# Side-chain requirements of a nanobody interface with a Rieske domain-containing protein

The site on this Rieske domain-containing protein posed a problem of mixed chemistry. Its strands and loops placed tryptophan, tyrosine and histidine rings beside acidic and basic side chains, so a binder had to cover nonpolar surface while compensating polar groups for the water they lost.

Target sequence: MAQWVRLCGVGEAPAVGKVMESEAGGVEICLANVNGELSAIDNVCPHRQGPMGQGWLEGEAVVCPWHSWTFSLKTGLSEYPVHERVDVFAVRVEGEDVMVNLEPEPRGAGLNLSGGDGTRG

Starting nanobody (VHH) sequence: EVQLVESGGGLVQPGGSLRLSCAASGFTLSDYYDSWVRQAPGKGLEWIGRIDDDGKLKYNPSLKSLVTISRDNSKNTLYLQMNSLRAEDTATYYCATEDTDVTMGGEEYWGQGTTVTVSS

Backbone model:
Amino acid sequence: MAQWVRLCGVGEAPAVGKVMESEAGGVEICLANVNGELSAIDNVCPHRQGPMGQGWLEGEAVVCPWHSWTFSLKTGLSEYPVHERVDVFAVRVEGEDVMVNLEPEPRGAGLNLSGGDGTRG
Amino acid sequence: EVQLVESGGGLVQPGGSLRLSCAASGFTLSDYYDSWVRQAPGKGLEWIGRIDDDGKLKYNPSLKSLVTISRDNSKNTLYLQMNSLRAEDTATYYCATEDTDVTMGGEEYWGQGTTVTVSS
Repeated sequence: MAQWVRLCGVGEAPAVGKVMESEAGGVEICLANVNGELSAIDNVCPHRQGPMGQGWLEGEAVVCPWHSWTFSLKTGLSEYPVHERVDVFAVRVEGEDVMVNLEPEPRGAGLNLSGGDGTRG
Repeated sequence: EVQLVESGGGLVQPGGSLRLSCAASGFTLSDYYDSWVRQAPGKGLEWIGRIDDDGKLKYNPSLKSLVTISRDNSKNTLYLQMNSLRAEDTATYYCATEDTDVTMGGEEYWGQGTTVTVSS
């Protein structure tokens, strides 16, 4: 069920190329700005609960500052290491407010990433 | 038995340089992704950088100008060179490795750490 809530004001959102920590409805959120487009993912890195919003962007992915685990803003899937995932939250701007849907984006098969990815090094 | 042992920590003056070593036994470092990570007192972990199994380097952008990671495969040893040290670089420094077969986040190994204190 969709749970659209206010995350922050537009003027409080991260600048282009930046990420920040935020919170709404008891959910910790990493808010990112890639080329003027806002995206939101879970702030809690699945590795050791590192704060994603204290990290940095590499392309359209966020790098956790604690161990460099790296996740796509579009899919939530890890680019390093492979076969990990974080939740992705829909974001929209309504007037002067940045709104987030606390119901995570659907993931189809979920986190069943047990299969091999030959690109893992 | 897998073991990682860091060494080379100690007291250093601000502006100084220090080289840390991480000797591995029981496995081959160049088969893994090898990282340096530090933890200042009362703070969270901070990833410094990584050298992968192909020898490619990646650094935390905030530290990139201050550190250099290298690996000597003939000695099975990972190194961290740190320059222009400041009080904020005081921390316990760990080497950590991650299995390249990371089906479920991979298995990782950590050393016990070596402490660096930057103080005048």

All structures and binding outcomes described here came from computation, not experiment. Residues were numbered sequentially along each chain, without an antibody numbering scheme. Each round mutated the template, meaning the best design up to that point, and was judged against it. All mutations were in the binder, whose variable loops are termed CDR1, CDR2 and CDR3.

## Round 1: glutamate in place of Lys58, tryptophan in place of Thr103

In the starting design, Lys58 of CDR2 formed a salt bridge with target Glu58, while Thr103 of CDR3 only grazed target His83 and Arg120. Predicted binding was far weaker after the two mutations, and the template was retained.

No reliable pose emerged. Charge repulsion at position 58 was a plausible cause, although the bulky tryptophan could also have contributed.

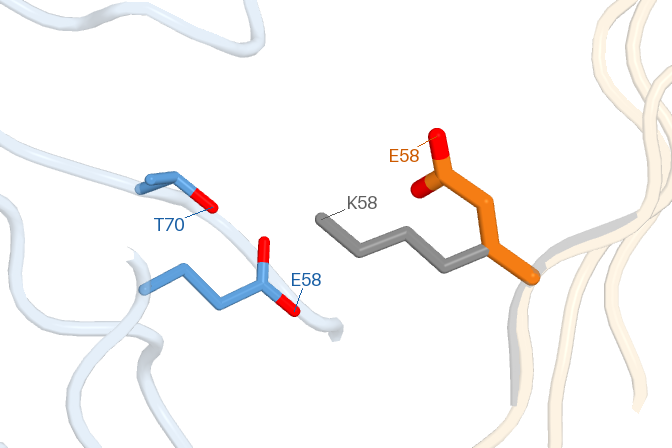
Glutamate (orange, new) in place of Lys58 (gray, old), overlaid on the template pose, with target Glu58 and Thr70 (blue). The close-ups each come from a single predicted structure, whose polar contacts are dashed; the text counts only contacts that most of the models share.

## Round 2: isoleucine in place of Glu98

Glu98 of CDR3 hydrogen-bonded to target Tyr80. With this single mutation the modelled interface deteriorated sharply, and the variant was dropped.

The binder could not be placed with confidence. Isoleucine's side chain cannot accept a hydrogen bond, which suggested that this aromatic part of the target needed a polar partner.

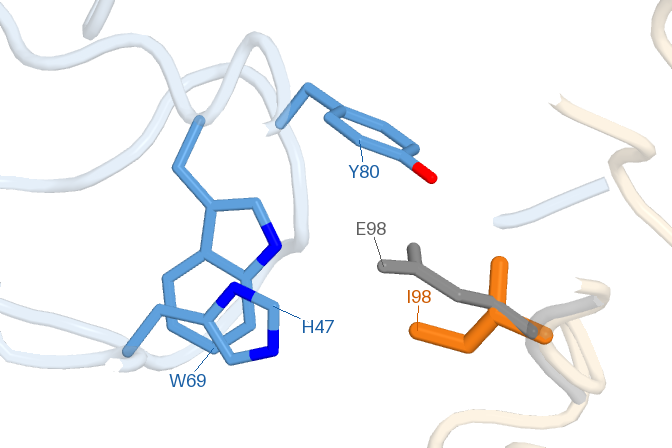
Isoleucine in place of Glu98, overlaid on the template pose, with target His47, Trp69 and Tyr80.

## Round 3: phenylalanine in place of Arg50, isoleucine in place of Val102

Arg50 of CDR2 hydrogen-bonded to target Ser68 and lay against Tyr80; Val102 of CDR3 rested on target Pro81. The variant was far inferior by the score and was set aside.

Its pose was uncertain. Losing arginine's hydrogen-bond donors seemed more disruptive than enlarging valine by one carbon, but the effects were not separated.

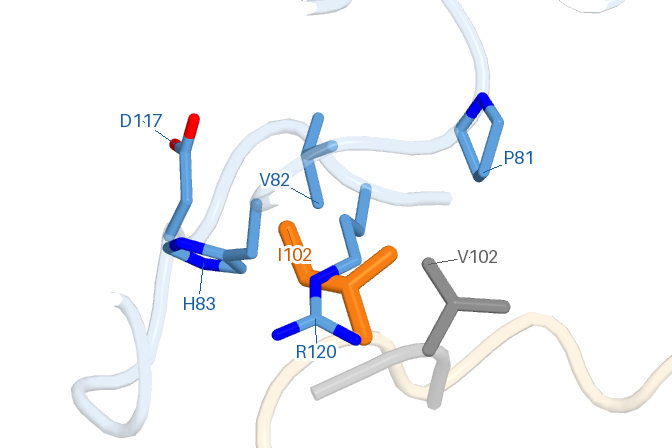
Isoleucine in place of Val102, overlaid on the template pose, with target Pro81, Val82, His83, Asp117 and Arg120.

## Round 4: leucine in place of Tyr33, glutamine in place of Glu108

Tyr33 of CDR1 leaned on target Tyr80. Glu108 of CDR3 hydrogen-bonded to target His47 and formed a salt bridge with target Arg48. Together, the mutations were expected to reduce affinity greatly, and neither was kept.

No dependable complex was obtained. The loss of an aromatic ring, a negative charge or both could have been responsible.

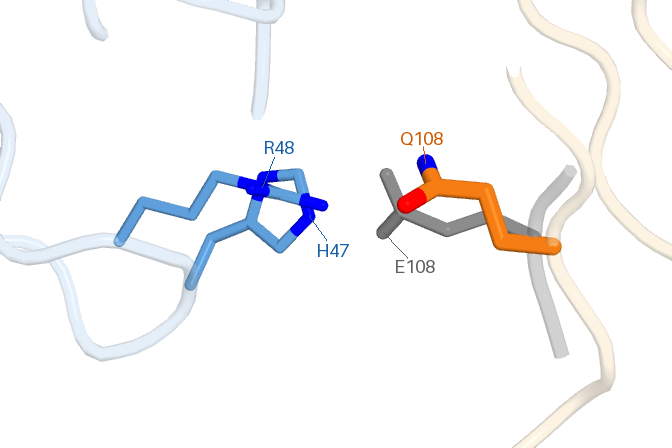
Glutamine in place of Glu108, overlaid on the template pose, with target His47 and Arg48.

## Round 5: glutamine in place of Glu108

Here Tyr33 was left intact, and only the partner of target His47 and Arg48 was changed. Predicted binding was again much weaker, so the starting design remained the template.

The pose stayed unresolved. Because glutamine preserves glutamate's size and can still form hydrogen bonds, the charge facing target Arg48 was probably what mattered.

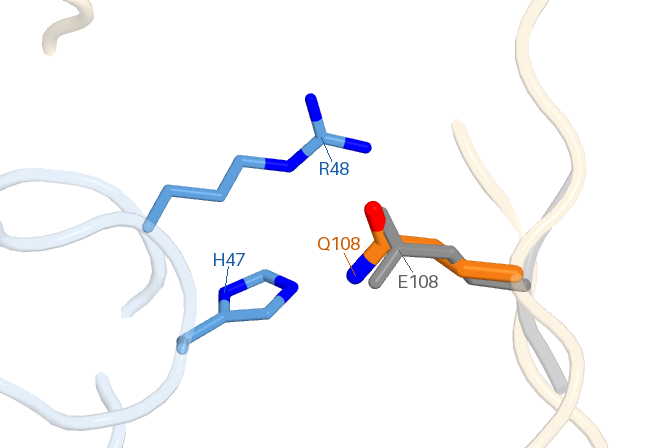
Glutamine in place of Glu108, with target His47 and Arg48, after superposition on the template pose.

## Round 6: alanine in place of Thr100

Thr100 of CDR3 had no persistent contact with the target. The modelled interface improved, and the alanine variant became the template.

Ala100 formed a main-chain hydrogen bond with the backbone of target Val82. Elsewhere, binder Glu98 gained packing against target Tyr80, and binder Val102 against target Trp69. Removing the branched threonine may have let the loop settle closer, so that a side-chain change paid off through the backbone.

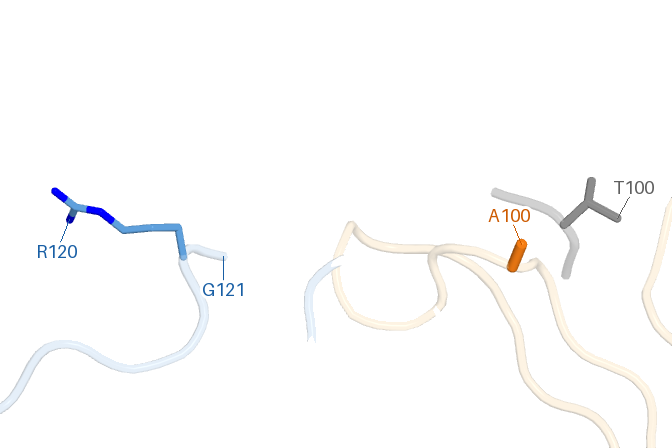
Alanine in place of Thr100, with target Arg120 and Gly121.

## Round 7: lysine in place of Asp99, leucine in place of Thr103

Within CDR3, Asp99 made no lasting target contact, whereas Thr103 now lay against target Glu84. The pair was expected to enhance affinity substantially, and both mutations were carried forward.

Leu103 packed against target His83, while Lys99 merely brushed target Pro81. Binder Glu98 added a hydrogen bond and packing with target His67. Binder Val102 lost its packing against target Trp69 but gained a backbone hydrogen bond to Val82. These scattered changes suggested that the loop had reseated, perhaps aided by leucine's nonpolar surface or the altered charge; neither mutation could be credited alone.

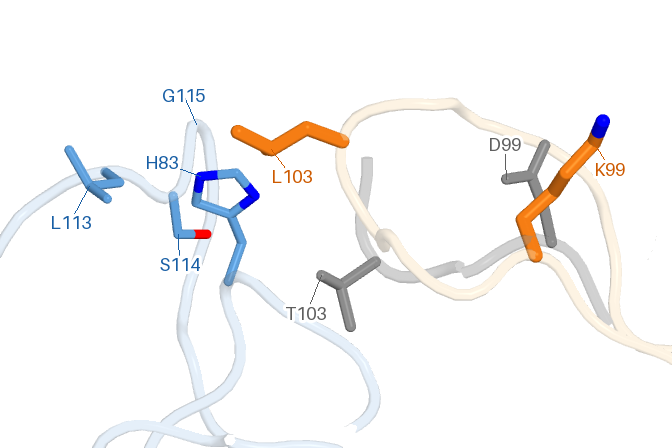
Leucine in place of Thr103 and lysine in place of Asp99, with the earlier binder overlaid on the new pose and target His83, Leu113, Ser114 and Gly115 drawn.

## Round 8: proline in place of Ala100, arginine in place of Val102

Both CDR3 residues made backbone hydrogen bonds with target Val82. Ala100 also touched target Tyr80, and Val102 lay along target Pro81, His83 and Glu84. Predicted binding was stronger, making this variant the template.

Those contacts all survived, and Arg102 added a salt bridge with target Glu84 and packing against Trp69. Arginine plausibly suited the position because its long stem can pack while its tip reaches an acid. Proline may have stiffened the loop, although its share of the gain was unknown.

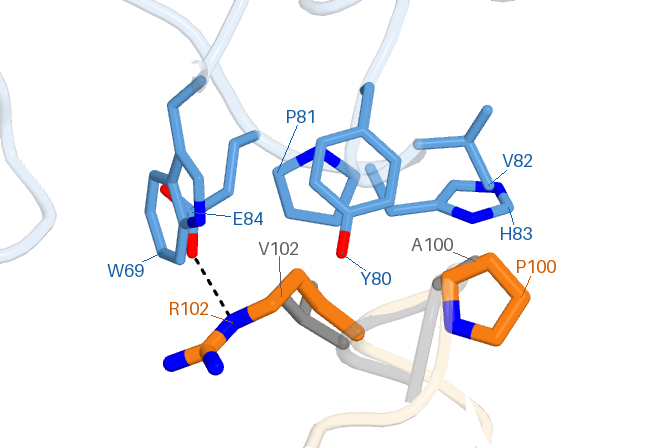
Arginine in place of Val102 and proline in place of Ala100, with target Trp69 and Tyr80 through Glu84.

## Round 9: leucine in place of both Asp101 and Glu108

In CDR3, Asp101 rested on target Val82 and hydrogen-bonded to His83, while Glu108 engaged target His47 and Arg48. The modelled interface deteriorated severely, and both acids were retained.

No trustworthy pose was found. Leucine could reproduce neither residue's polar interactions, and round 5 implied that neutralizing position 108 might alone have sufficed.

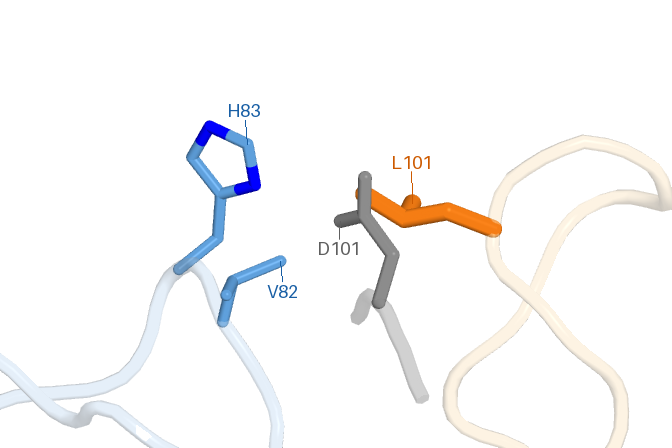
Leucine in place of Asp101, overlaid on the template pose, with target Val82 and His83.

## Round 10: valine in place of Arg50, tryptophan in place of Pro100

Both original residues contacted target Tyr80; Arg50 also hydrogen-bonded to target Ser68, and Pro100 to the target Val82 backbone. By the score, the variant was markedly inferior, leaving the template unchanged.

Its placement was unreliable. Valine lacked arginine's reach and donors, and tryptophan might have crowded CDR3, so either could have explained the result.

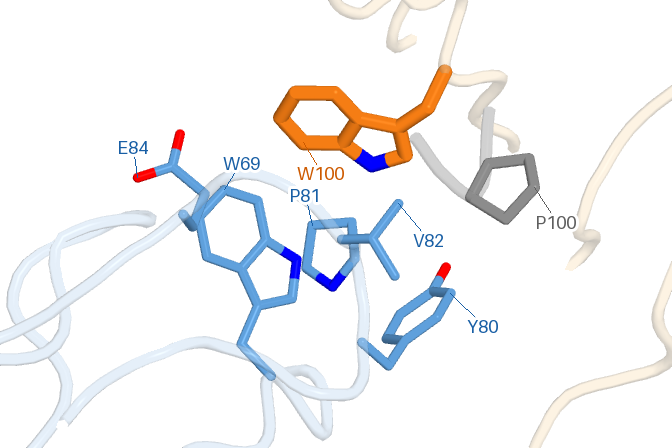
Tryptophan in place of Pro100, overlaid on the template pose, with target Trp69, Tyr80, Pro81, Val82 and Glu84.

## Round 11: tyrosine in place of Glu98, leucine in place of Pro100

Glu98 by now hydrogen-bonded to target His67, Trp69 and Tyr80, and Pro100 met target Tyr80 and Val82. Enlarging both was expected to hurt binding badly, and the variant was discarded.

The new contacts could not be assigned reliably. Tyrosine probably could not replace a compact carboxylate among these rings, while leucine's effect remained unseparated.

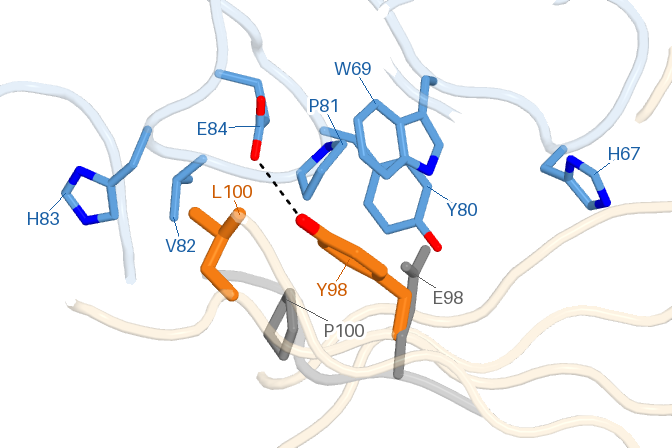
Tyrosine in place of Glu98 and leucine in place of Pro100, with target His67, Trp69 and Tyr80 through Glu84.

## Round 12: tyrosine in place of Arg102, serine in place of Glu108

These CDR3 residues formed salt bridges, Arg102 with target Glu84 and Glu108 with target Arg48. Much weaker binding was predicted, and the template stood.

No convincing pose resulted. Removing the charge pairs was the likely cause, but the sensitivity of position 108 prevented any separate verdict on Tyr102.

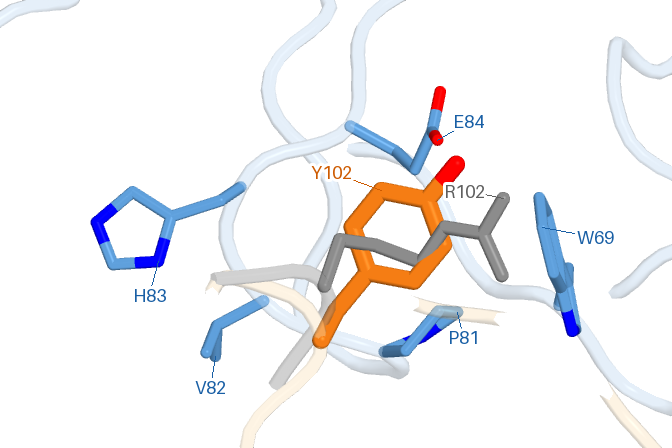
Tyrosine in place of Arg102, overlaid on the template pose, with target Trp69 and Pro81 through Glu84.

## Round 13: methionine in place of Glu98

Besides its hydrogen bonds, Glu98 packed against target His67 and Tyr80. Methionine, a flexible side chain of similar length, was expected to reduce affinity steeply and was not adopted.

The complex was poorly defined. Together with the isoleucine and tyrosine variants, this suggested that filling the space was insufficient without the carboxylate.

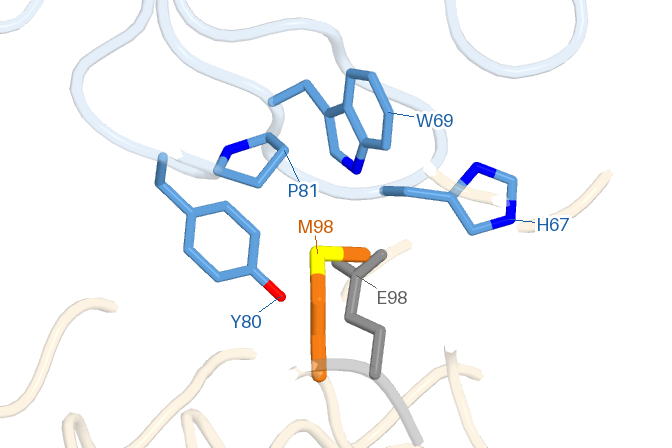
Methionine in place of Glu98, with target His67, Trp69, Tyr80 and Pro81.

## Round 14: serine in place of Arg50, lysine in place of Arg102

Arg50 spanned target Ser68 and Tyr80, while Arg102 paired with target Glu84 and lay against Trp69, Pro81 and His83. The modelled interface deteriorated greatly, so both arginines stayed.

The binder's orientation was uncertain. Serine was probably too short to replace Arg50, though lysine, which keeps the charge but lacks arginine's flat tip, might also have carried a cost.

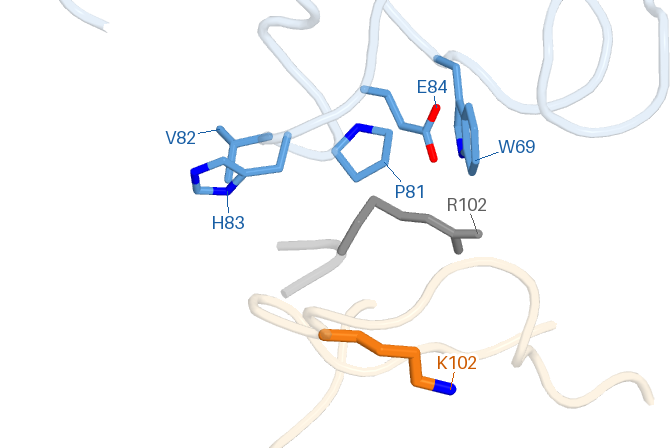
Lysine in place of Arg102, overlaid on the template pose, with target Trp69 and Pro81 through Glu84.

## Round 15: arginine in place of Tyr33, asparagine in place of Lys58

Tyr33 still rested against target Tyr80, and Lys58 still paired with target Glu58. This combination was far inferior by the score and was not retained.

Without a secure pose, lost aromatic packing and a lost salt bridge were both plausible explanations.

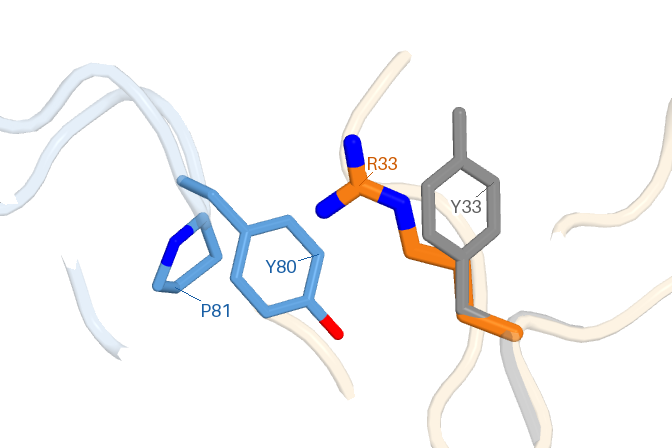
Arginine in place of Tyr33, overlaid on the template pose, with target Tyr80 and Pro81.

## Round 16: tyrosine in place of Arg50

This mutation gave the CDR2 partner of target Ser68 and Tyr80 a ring and a hydroxyl. Predicted binding became far weaker, and arginine was kept.

No reliable geometry emerged. Although tyrosine can both pack and donate a hydrogen bond, the position apparently needed arginine's charge or flexible reach, consistent with the phenylalanine, valine and serine variants.

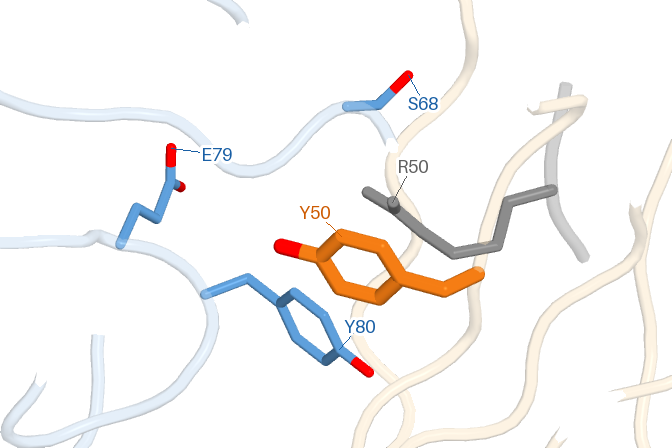
Tyrosine in place of Arg50, with target Ser68, Glu79 and Tyr80.

## Round 17: phenylalanine in place of Ser35, threonine in place of Leu103

Ser35 of CDR1 lightly touched target His67, and Leu103 of CDR3 sat against target His83. The mutations were expected to hurt considerably, and neither was carried forward.

The pose was indeterminate. Earlier templates had accommodated Thr103, which pointed toward crowding by phenylalanine, but the loss of leucine could also have mattered.

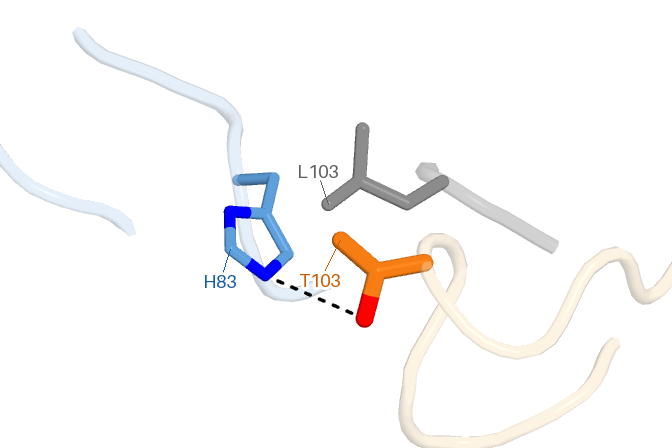
Threonine in place of Leu103, with target His83.

## Round 18: isoleucine in place of Asp101

Asp101 of CDR3 packed against target Val82 and hydrogen-bonded to target His83. The modelled interface deteriorated markedly, and the template was retained.

Ile101 only skimmed those residues. Binder Pro100 and Arg102 both lost their backbone hydrogen bonds to target Val82, and Arg102 no longer packed against target His83. Aspartate therefore appeared to hold its neighbours in register with the target loop.

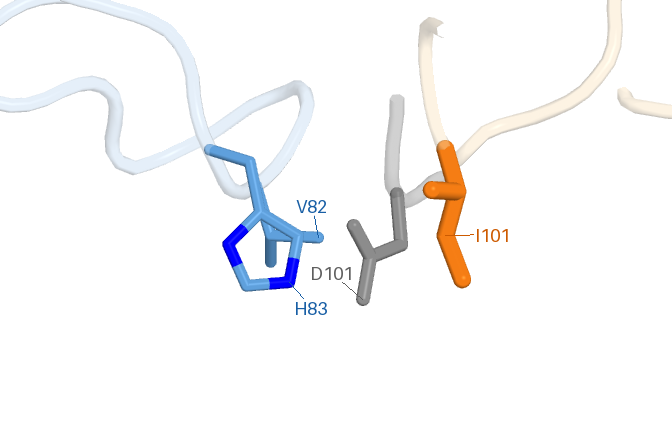
Isoleucine in place of Asp101, with target Val82 and His83.

## The resulting design

The round 8 variant ranked highest in the series and was far superior to the start by the score. It carried lysine in place of Asp99, proline in place of Thr100, arginine in place of Val102 and leucine in place of Thr103, and its interface was predicted with confidence.

Final sequence: EVQLVESGGGLVQPGGSLRLSCAASGFTLSDYYDSWVRQAPGKGLEWIGRIDDDGKLKYNPSLKSLVTISRDNSKNTLYLQMNSLRAEDTATYYCATEKPDRLMGGEEYWGQGTTVTVSS

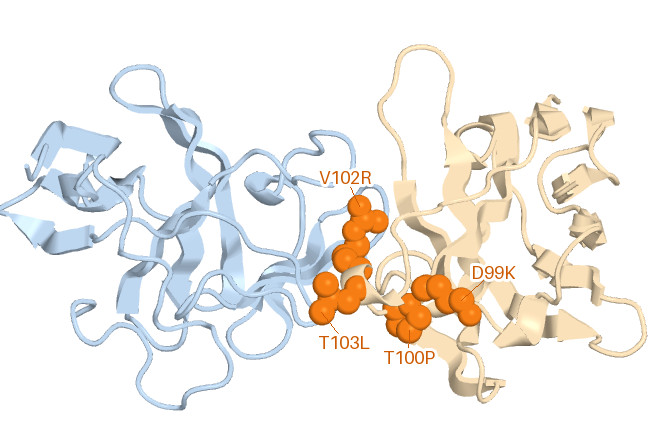
The whole final complex, with the target pale blue, the binder pale orange and side chains that differ from the start as orange spheres.

## What the predictions favored

The predictions favored a binder that met this aromatic site with well-placed charges. Single mutations gave the firmest support to four binder residues: Glu98 among target His67, Trp69 and Tyr80; Glu108 beside target His47 and Arg48; Asp101 at target His83; and Arg50 across target Ser68 and Tyr80.

They also favored backbone pairing between CDR3 and target Val82, with a compact residue at binder position 100. Support for binder Lys99, Pro100, Arg102 opposite target Glu84, and Leu103 against target His83 came only from paired mutations, as did that for the binder's aromatic Tyr33 and basic Lys58.

The binder framework supplied further contacts that were never varied. Leu45 and Trp47 lay along target Pro65 through Ser68; Trp47, Asn60 and Pro61 covered target Trp56; and Trp110 met target Arg48 and His67.

By these predictions, the changes to avoid were neutralizing the interface acids, even with glutamine at position 108, and exchanging Arg50 for a short or aromatic residue. Bulky side chains at binder positions 35 and 100 were also suspect, although they were never tested alone.